# A nanobody meets L-rhamnose mutarotase, swap by swap

The target, L-rhamnose mutarotase from Actinomycetes: MKNHAFTIRLKDEAAAEKYIALHREVWPEIVGPGGALDTIGVRKLQIFHIDPLTLFMYVEAEDHFEPVRDFLRANDLHPRVQEWDDMMHADGGLLERHPGNDGKLNWAPMRRIHHVDFTGVLPDLEDE

The starting nanobody: EVQLVESGGGLVQAGGSLRLSCVASGIISDDAVLAWYRQPPGNERDWVATIFREPTFYADSVKGRFTVSRDNAKNTLYLQMNSLEPEDTATYYCWDSDRRIWGQGTLVTVSS

Backbone model:
């Protein structure tokens, strides 16, 4: 099991309101059992909203999971997953695009600087 | 260059069955996302089914009637189509998501 953390910005406050509203009930093709996130090996996913425009995403996933590869593959599992991704990341979508990320993960990876785990063995850390 | 070649299409009566094959000219990764699409005459290409490792996904219109499978040793993707209806008439295409390539298509015609 490996941990991943990401950050991204919303385009504006109207986008923030819509983003939060959509996440009250994310589509079953994405988050349901046998959906895209389950299929690519995601085991926990949490998104936090900080101030009007900043998001933080925490992911726990199987060891074989690679964020850039597997989030992109998720979009190809069911057309509804690609529709959701377009609402978030396409031109006119809710999230800011990072320059130079064409065809890649738009979320920015974060480096973990501290970890404590009382429930099990620590995941292996990989230098990037 | 990997190419995808579909086969197994033809004319079938409503209620009948067909099995489509899609053979790749090179090795397809065990992790490849592979799919079937279909294009009814005069219409856009519609998604039919996807396979990624063991998990499979189906369009609502084909659930329970169609089964996608793969044979990695033969670099072959299959679509078993049962209980065919005239609405299933289309050119069927296989798709390799990692390479972003289509096959040339195989025509399925379902008569009343």
């Amino acid at each position: 099991m490996k941990n991943h953390a990401f950050t991204i910005r919303l385009k504006d406050e109207a986008a923030a309101e819509k983003y939060i509203a959509l996440h009250r009930e994310v589509w079953p093709e994405i988050v349901g059992p046998g959906g895209a996130l389950d299929t690519i090996g995601v085991r926990k996913l949490q998104i936090f909203h900080i101030d009007p425009l900043t998001l933080f995403m925490y992911v726990e996933a199987e060891d074989h999971f690679e964020p850039v590869r597997d989030f992109l593959r998720a979009n190809d599992l069911h057309p509804r997953v690609q529709e959701w991704d377009d609402m978030m990341h396409a031109d006119g979508g809710l999230l800011e695009r990072h320059p130079g990320n064409d065809g890649k993960l738009n979320w920015a990876p974060m480096r973990r600087i501290h970890h404590v785990d009382f429930t099990g063995v620590l995941p292996d850390l990989e230098d990037e | 260059e990997v190419q995808l070649v579909e086969s197994g299409g033809g004319l079938v009566q409503a209620g009948g069955s067909l099995r489509l094959s899609c053979v790749a000219s090179g090795i397809i990764s065990d992790d490849a996302v592979l799919a079937w699409y279909r294009q009814p005459p005069g219409n856009e290409r519609d998604w039919v089914a996807t396979i990624f490792r063991e998990p499979t996904f189906y369009a609502d219109s084909v659930k329970g009637r169609f089964t996608v499978s793969r044979d990695n040793a033969k670099n072959t993707l299959y679509l078993q189509m049962n209980s065919l209806e005239p609405e299933d008439t289309a050119t069927y295409y296989c798709w390799d998501s990692d390479r972003r390539i289509w096959g040339q298509g195989t025509l399925v015609t379902v008569s009343s």

The site is a largely helical patch of the target that includes Thr39, Ile40, Arg73, Asp76 and Leu77, bordered by loop residues such as His64 and His78. The nanobody meets it with all three binding loops (CDRs) and framework Trp47. Numbering runs sequentially along each chain, without an antibody scheme.

Every structure and binding outcome here comes from computation, not from experiment. Each variant is built on the running best and compared with it.

## CDR3 and the turn of CDR2

S97T adds a methyl group to CDR3's Ser97, which hydrogen-bonds to the target's Asp76 and rests against it. Predicted affinity decreases sharply. No reliable binding pose emerges, suggesting that a branched side chain is too bulky here.

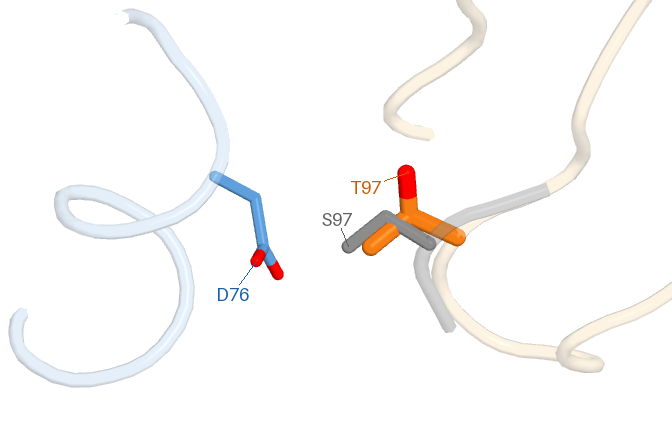
S97T beside target Asp76, with the old side chain gray, the new one orange and target residues blue. In every panel, a dashed line is a polar contact in that particular model; some don't hold up in repeat predictions, and the text doesn't count them.

E54R reverses the charge of CDR2's Glu54, which has no lasting contact with the target. This variant is predicted to bind worse. Arginine finds no partner either, and although the binder's Thr50 gains a hydrogen bond to the backbone of target Leu77, the contacts don't explain the decline.

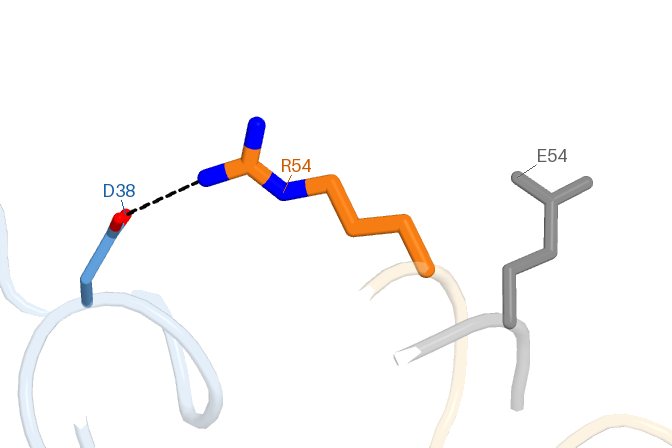
E54R with target Asp38.

Next door, P55F replaces a proline lying against the target's Thr39. Predicted affinity increases, making this the running best. Phenylalanine keeps that contact and the Thr50 bond to Leu77 appears again, while the binder's Phe52 loses touch with target Ile40. Removing proline's backbone constraint may let the loop settle more comfortably.

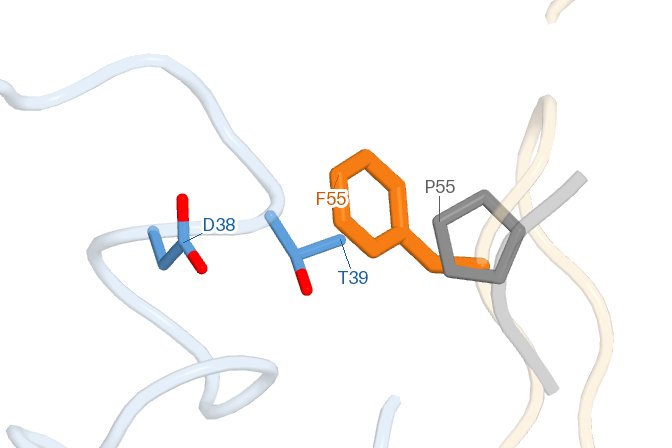
P55F with target Asp38 and Thr39.

## The central face of CDR2

R53S shortens Arg53, which hydrogen-bonds to the target's His64 while sitting near the like charges of its Arg69 and Arg73. The variant is predicted to bind far worse. Its placement becomes uncertain, so arginine's reach and hydrogen bonding probably outweigh any repulsion.

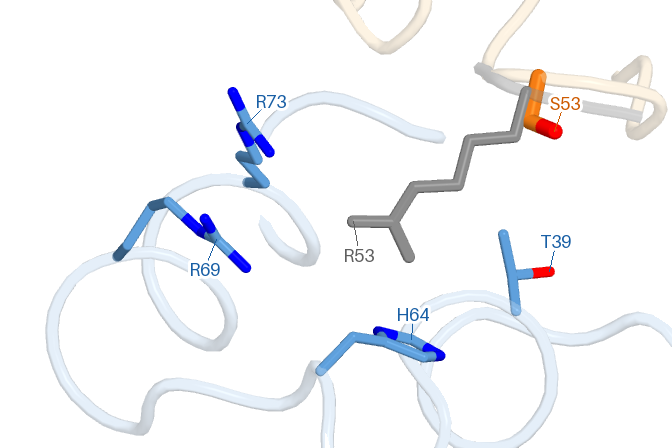
R53S with target Thr39, His64, Arg69 and Arg73.

The binder's Phe52 nestles against target Thr39, Arg73 and Leu77, and F52T trades its ring for a small polar group. Predicted affinity decreases steeply. The model finds no convincing pose, plausibly because threonine cannot cover the nonpolar surface that the ring did.

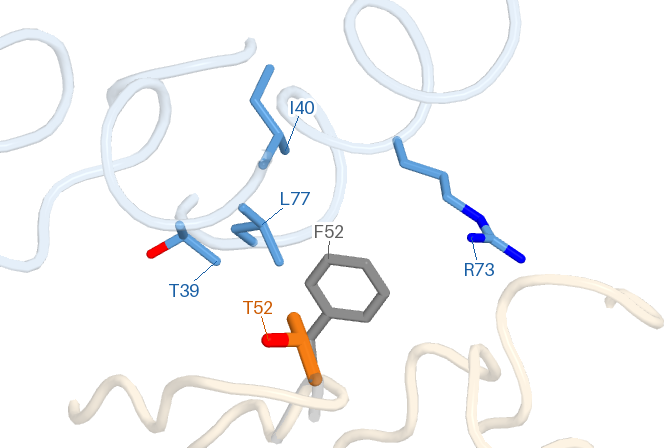
F52T laid onto the earlier design's pose, with target Thr39, Ile40, Arg73 and Leu77.

V33H+F52Y+Y58R changes that same phenylalanine along with Val33, which leans on target Arg73, Asp76 and Leu77, and Tyr58, which grazes target His78. The combination is predicted to bind much worse. There is no dependable pose. Polar groups may be unwelcome around Leu77, but no single swap can be blamed.

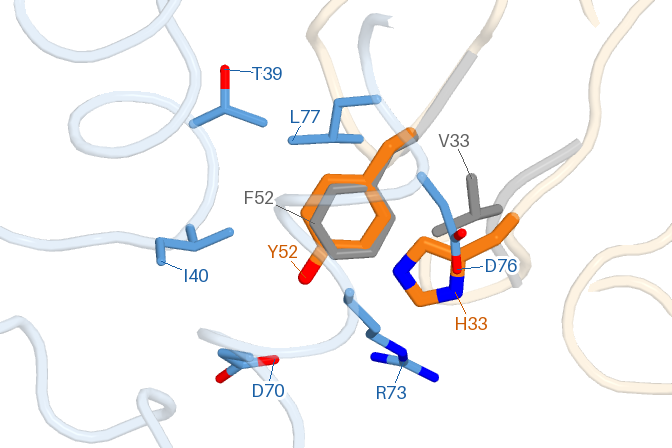
V33H and F52Y laid onto the earlier design's pose, with target Thr39, Ile40, Asp70, Arg73, Asp76 and Leu77.

T50M replaces Thr50, which both touches the target's Leu77 and hydrogen-bonds to its backbone. The result is a large decrease in predicted affinity, with no trustworthy pose. Methionine lacks the hydroxyl for that bond and is probably too long for the space.

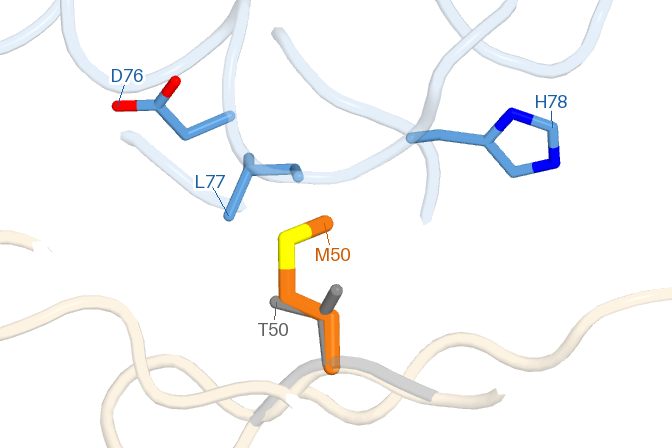
T50M laid onto the earlier design's pose, with target Asp76, Leu77 and His78.

R53N puts an amide in place of the arginine that bonds to target His64. This design is predicted to bind worse. Asparagine makes no persistent contact: it can donate hydrogen bonds, but seems too short to deliver them here.

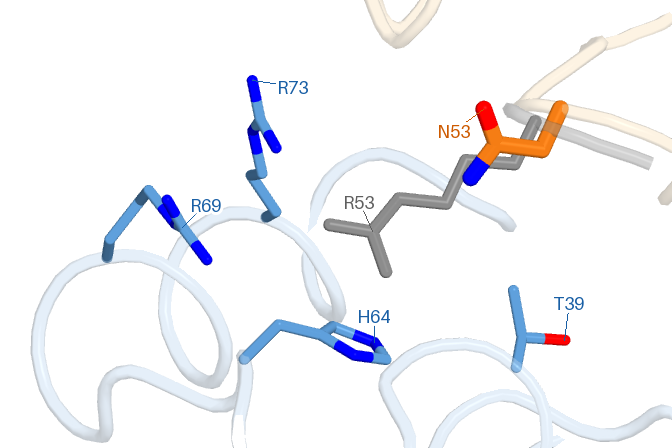
R53N with target Thr39, His64, Arg69 and Arg73.

## Around Asp76 and Leu77

S97A removes the hydroxyl from Ser97, which in the running best touches target Asp76 without hydrogen-bonding to it. Predicted affinity increases, and the swap is kept. Alanine retains the contact, though the binder's Phe57 slips away from target Gly35. Given the threonine result, a compact side chain appears to matter more than a polar one.

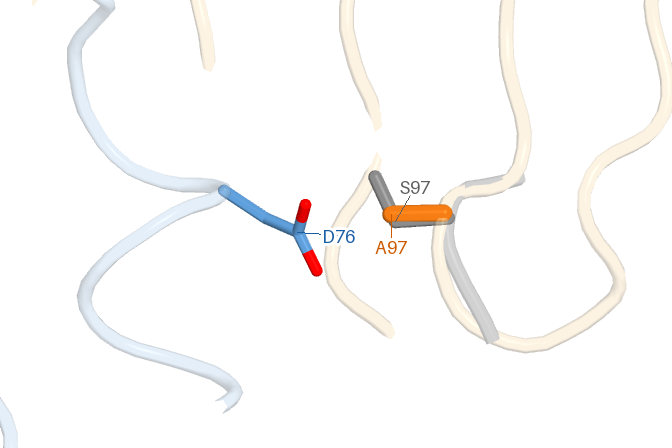
S97A with target Asp76.

F52W+R53K+F57D alters the arginine bonded to target His64 and two phenylalanines, each touching target Thr39 and Leu77. Together, these swaps are predicted to bind far worse. No clear pose remains. Tryptophan's bulk, lysine's more limited hydrogen bonding or aspartate's charge beside a leucine could each be responsible.

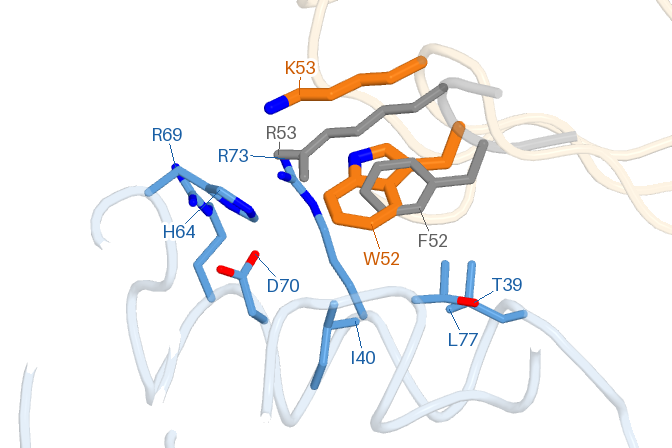
F52W and R53K with target Thr39, Ile40, His64, Arg69, Asp70, Arg73 and Leu77.

A32S+E54R+A97G changes Ala32 and Glu54, neither in regular contact with the target, and Ala97, which sits against target Asp76. The variant is predicted to bind better, so all three swaps carry forward. Ser32 now brushes target Arg73, Gly97 only skims Asp76, and Arg54 still has no partner. The binder's Arg53 gains a hydrogen bond to the backbone of target Thr39, which may account for the gain. No swap earns individual credit, especially as E54R alone was unfavorable earlier.

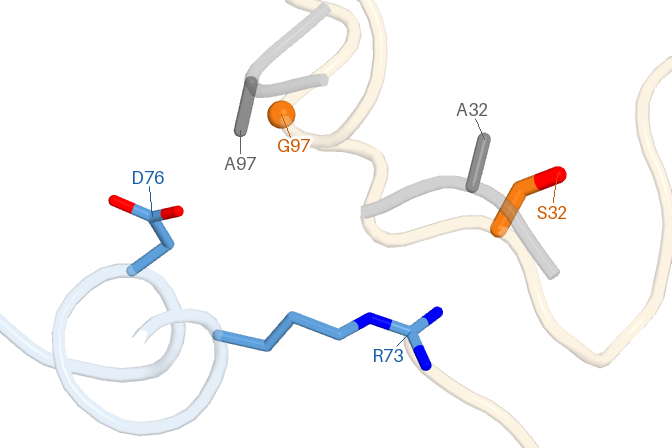
A97G and A32S with target Arg73 and Asp76.

F57G strips away a ring that now spans the target's Gly35, Thr39 and Leu77. Predicted affinity decreases substantially. Glycine holds no contact, and Thr50 loses its bond to Leu77. The binder's Phe55 leaves target Gly34 and meets Leu77, apparently a poor substitute for the missing ring.

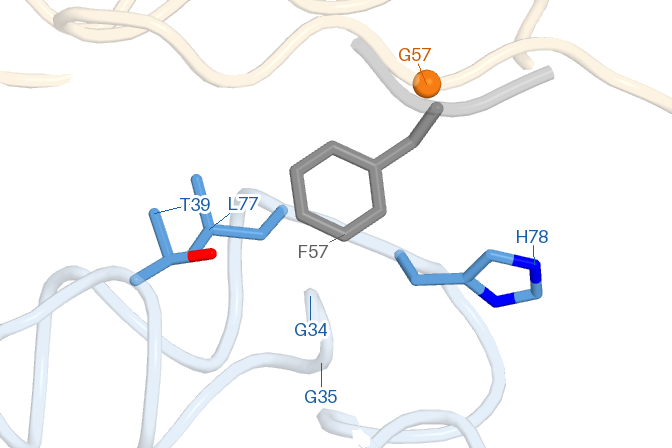
F57G with target Gly34, Gly35, Thr39, Leu77 and His78.

## Arg73 and the Thr39 side

CDR3's Asp98 forms a salt bridge with the target's Arg73, and D98R reverses its charge. The design is predicted to bind much worse. It has no settled pose, as might be expected when an attraction gives way to two facing positive charges.

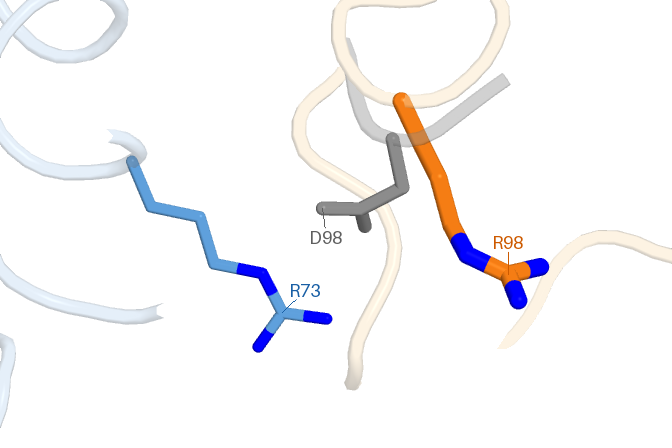
D98R with target Arg73.

R53Y replaces the arginine that now bonds to both His64 and the Thr39 backbone on the target. A large decrease in predicted affinity follows. Tyrosine forms no stable contact, although the binder's Phe52 regains target Ile40. Size alone evidently cannot replace arginine's flexible reach and multiple hydrogen-bond donors.

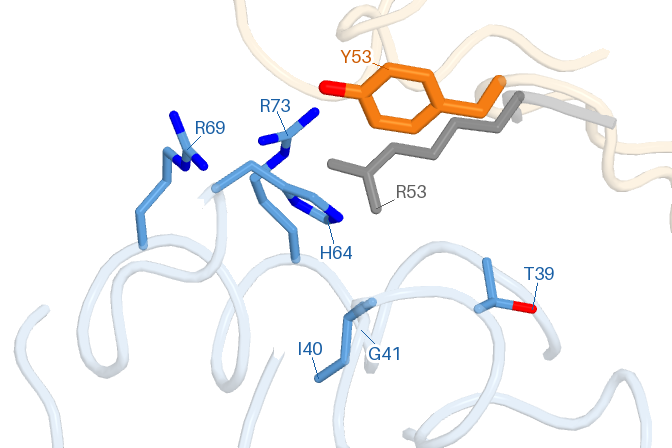
R53Y with target Thr39, Ile40, Gly41, His64, Arg69 and Arg73.

F55A trims Phe55, which lies across target Gly34, Asp38 and Thr39. Predicted affinity increases, giving a new running best. Alanine touches only Thr39, but Phe52 recovers target Ile40, and Arg53 adds a hydrogen bond to the Ile40 backbone. A smaller residue may let these neighbors seat better. The earlier benefit of P55F, then, perhaps came from losing proline more than from gaining a ring.

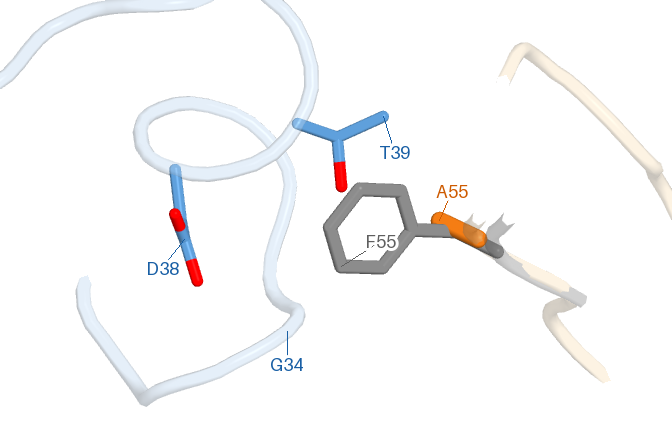
F55A with target Gly34, Asp38 and Thr39.

D31Y+S32T+R100Y changes Asp31, which holds target Arg73 through a salt bridge and a backbone hydrogen bond; Ser32, which brushes Arg73; and Arg100, salt-bridged to target Asp76. This variant is predicted to bind far worse. Tyr31 keeps the backbone bond and meets target His64, Thr32 loses contact, and Tyr100 hardly reaches Asp76. The binder's Arg53 moves away from the target's arginines, giving up its Ile40 bond to lie against His64 and pair with target Glu62. The lost salt bridges are a likely cause, though the swaps' effects cannot be separated.

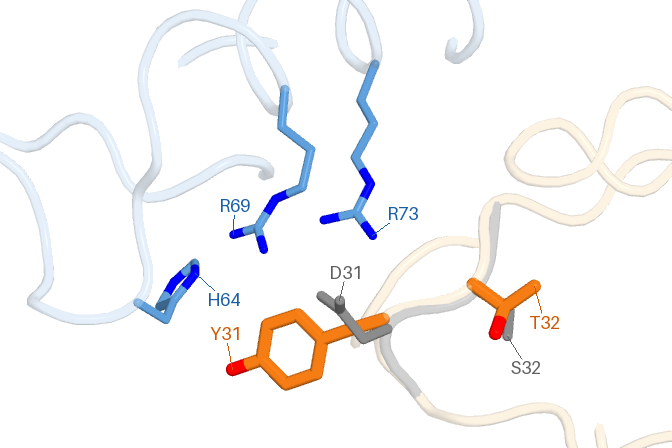
D31Y and S32T with target His64, Arg69 and Arg73.

## The assembled interface

The best design overall is the start plus A32S+E54R+P55A+S97G. It is predicted to bind far better than the starting nanobody, and its interface is modelled with confidence.

Its sequence: EVQLVESGGGLVQAGGSLRLSCVASGIISDDSVLAWYRQPPGNERDWVATIFRRATFYADSVKGRFTVSRDNAKNTLYLQMNSLEPEDTATYYCWDGDRRIWGQGTLVTVSS

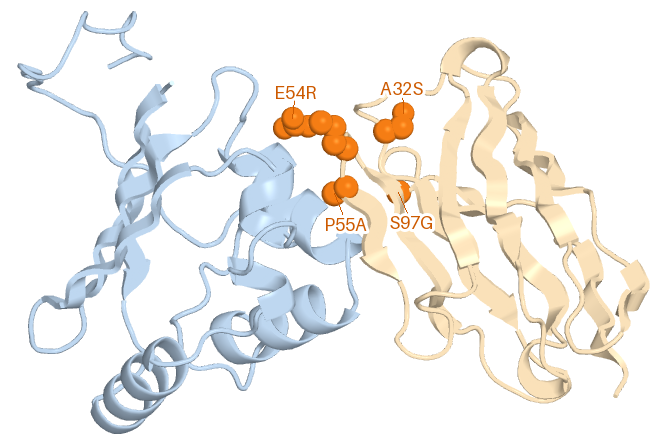
The whole final complex, with the target pale blue, the binder pale orange and side chains that differ from the start as orange spheres.

## What this target wants

The predictions favor nonpolar cover over the target's Thr39, Ile40 and Leu77, supplied chiefly by the binder's Phe52 and Phe57. Val33 adds to the Leu77 contact, while Trp47 lies against target His78 and Pro79, and Trp95 against Asp76; none of these three was changed on its own.

Around that core, they favor well-placed polar groups on the binder: a short hydroxyl-bearing residue at 50 for the Leu77 backbone, and arginine at 53 for His64 and the Thr39 and Ile40 backbone. Complementary charges complete the site, with Asp98 and Asp31 facing target Arg73 and Arg100 facing target Asp76, although only Asp98 was tested alone.

Small residues are preferred at binder positions 55 and 97: alanine at the first, and alanine or possibly glycine at the second. The predictions argue against branching at 97, a long side chain at 50, positive charge at 98, losing either central phenylalanine, and replacing Arg53 just because it sits near like charges.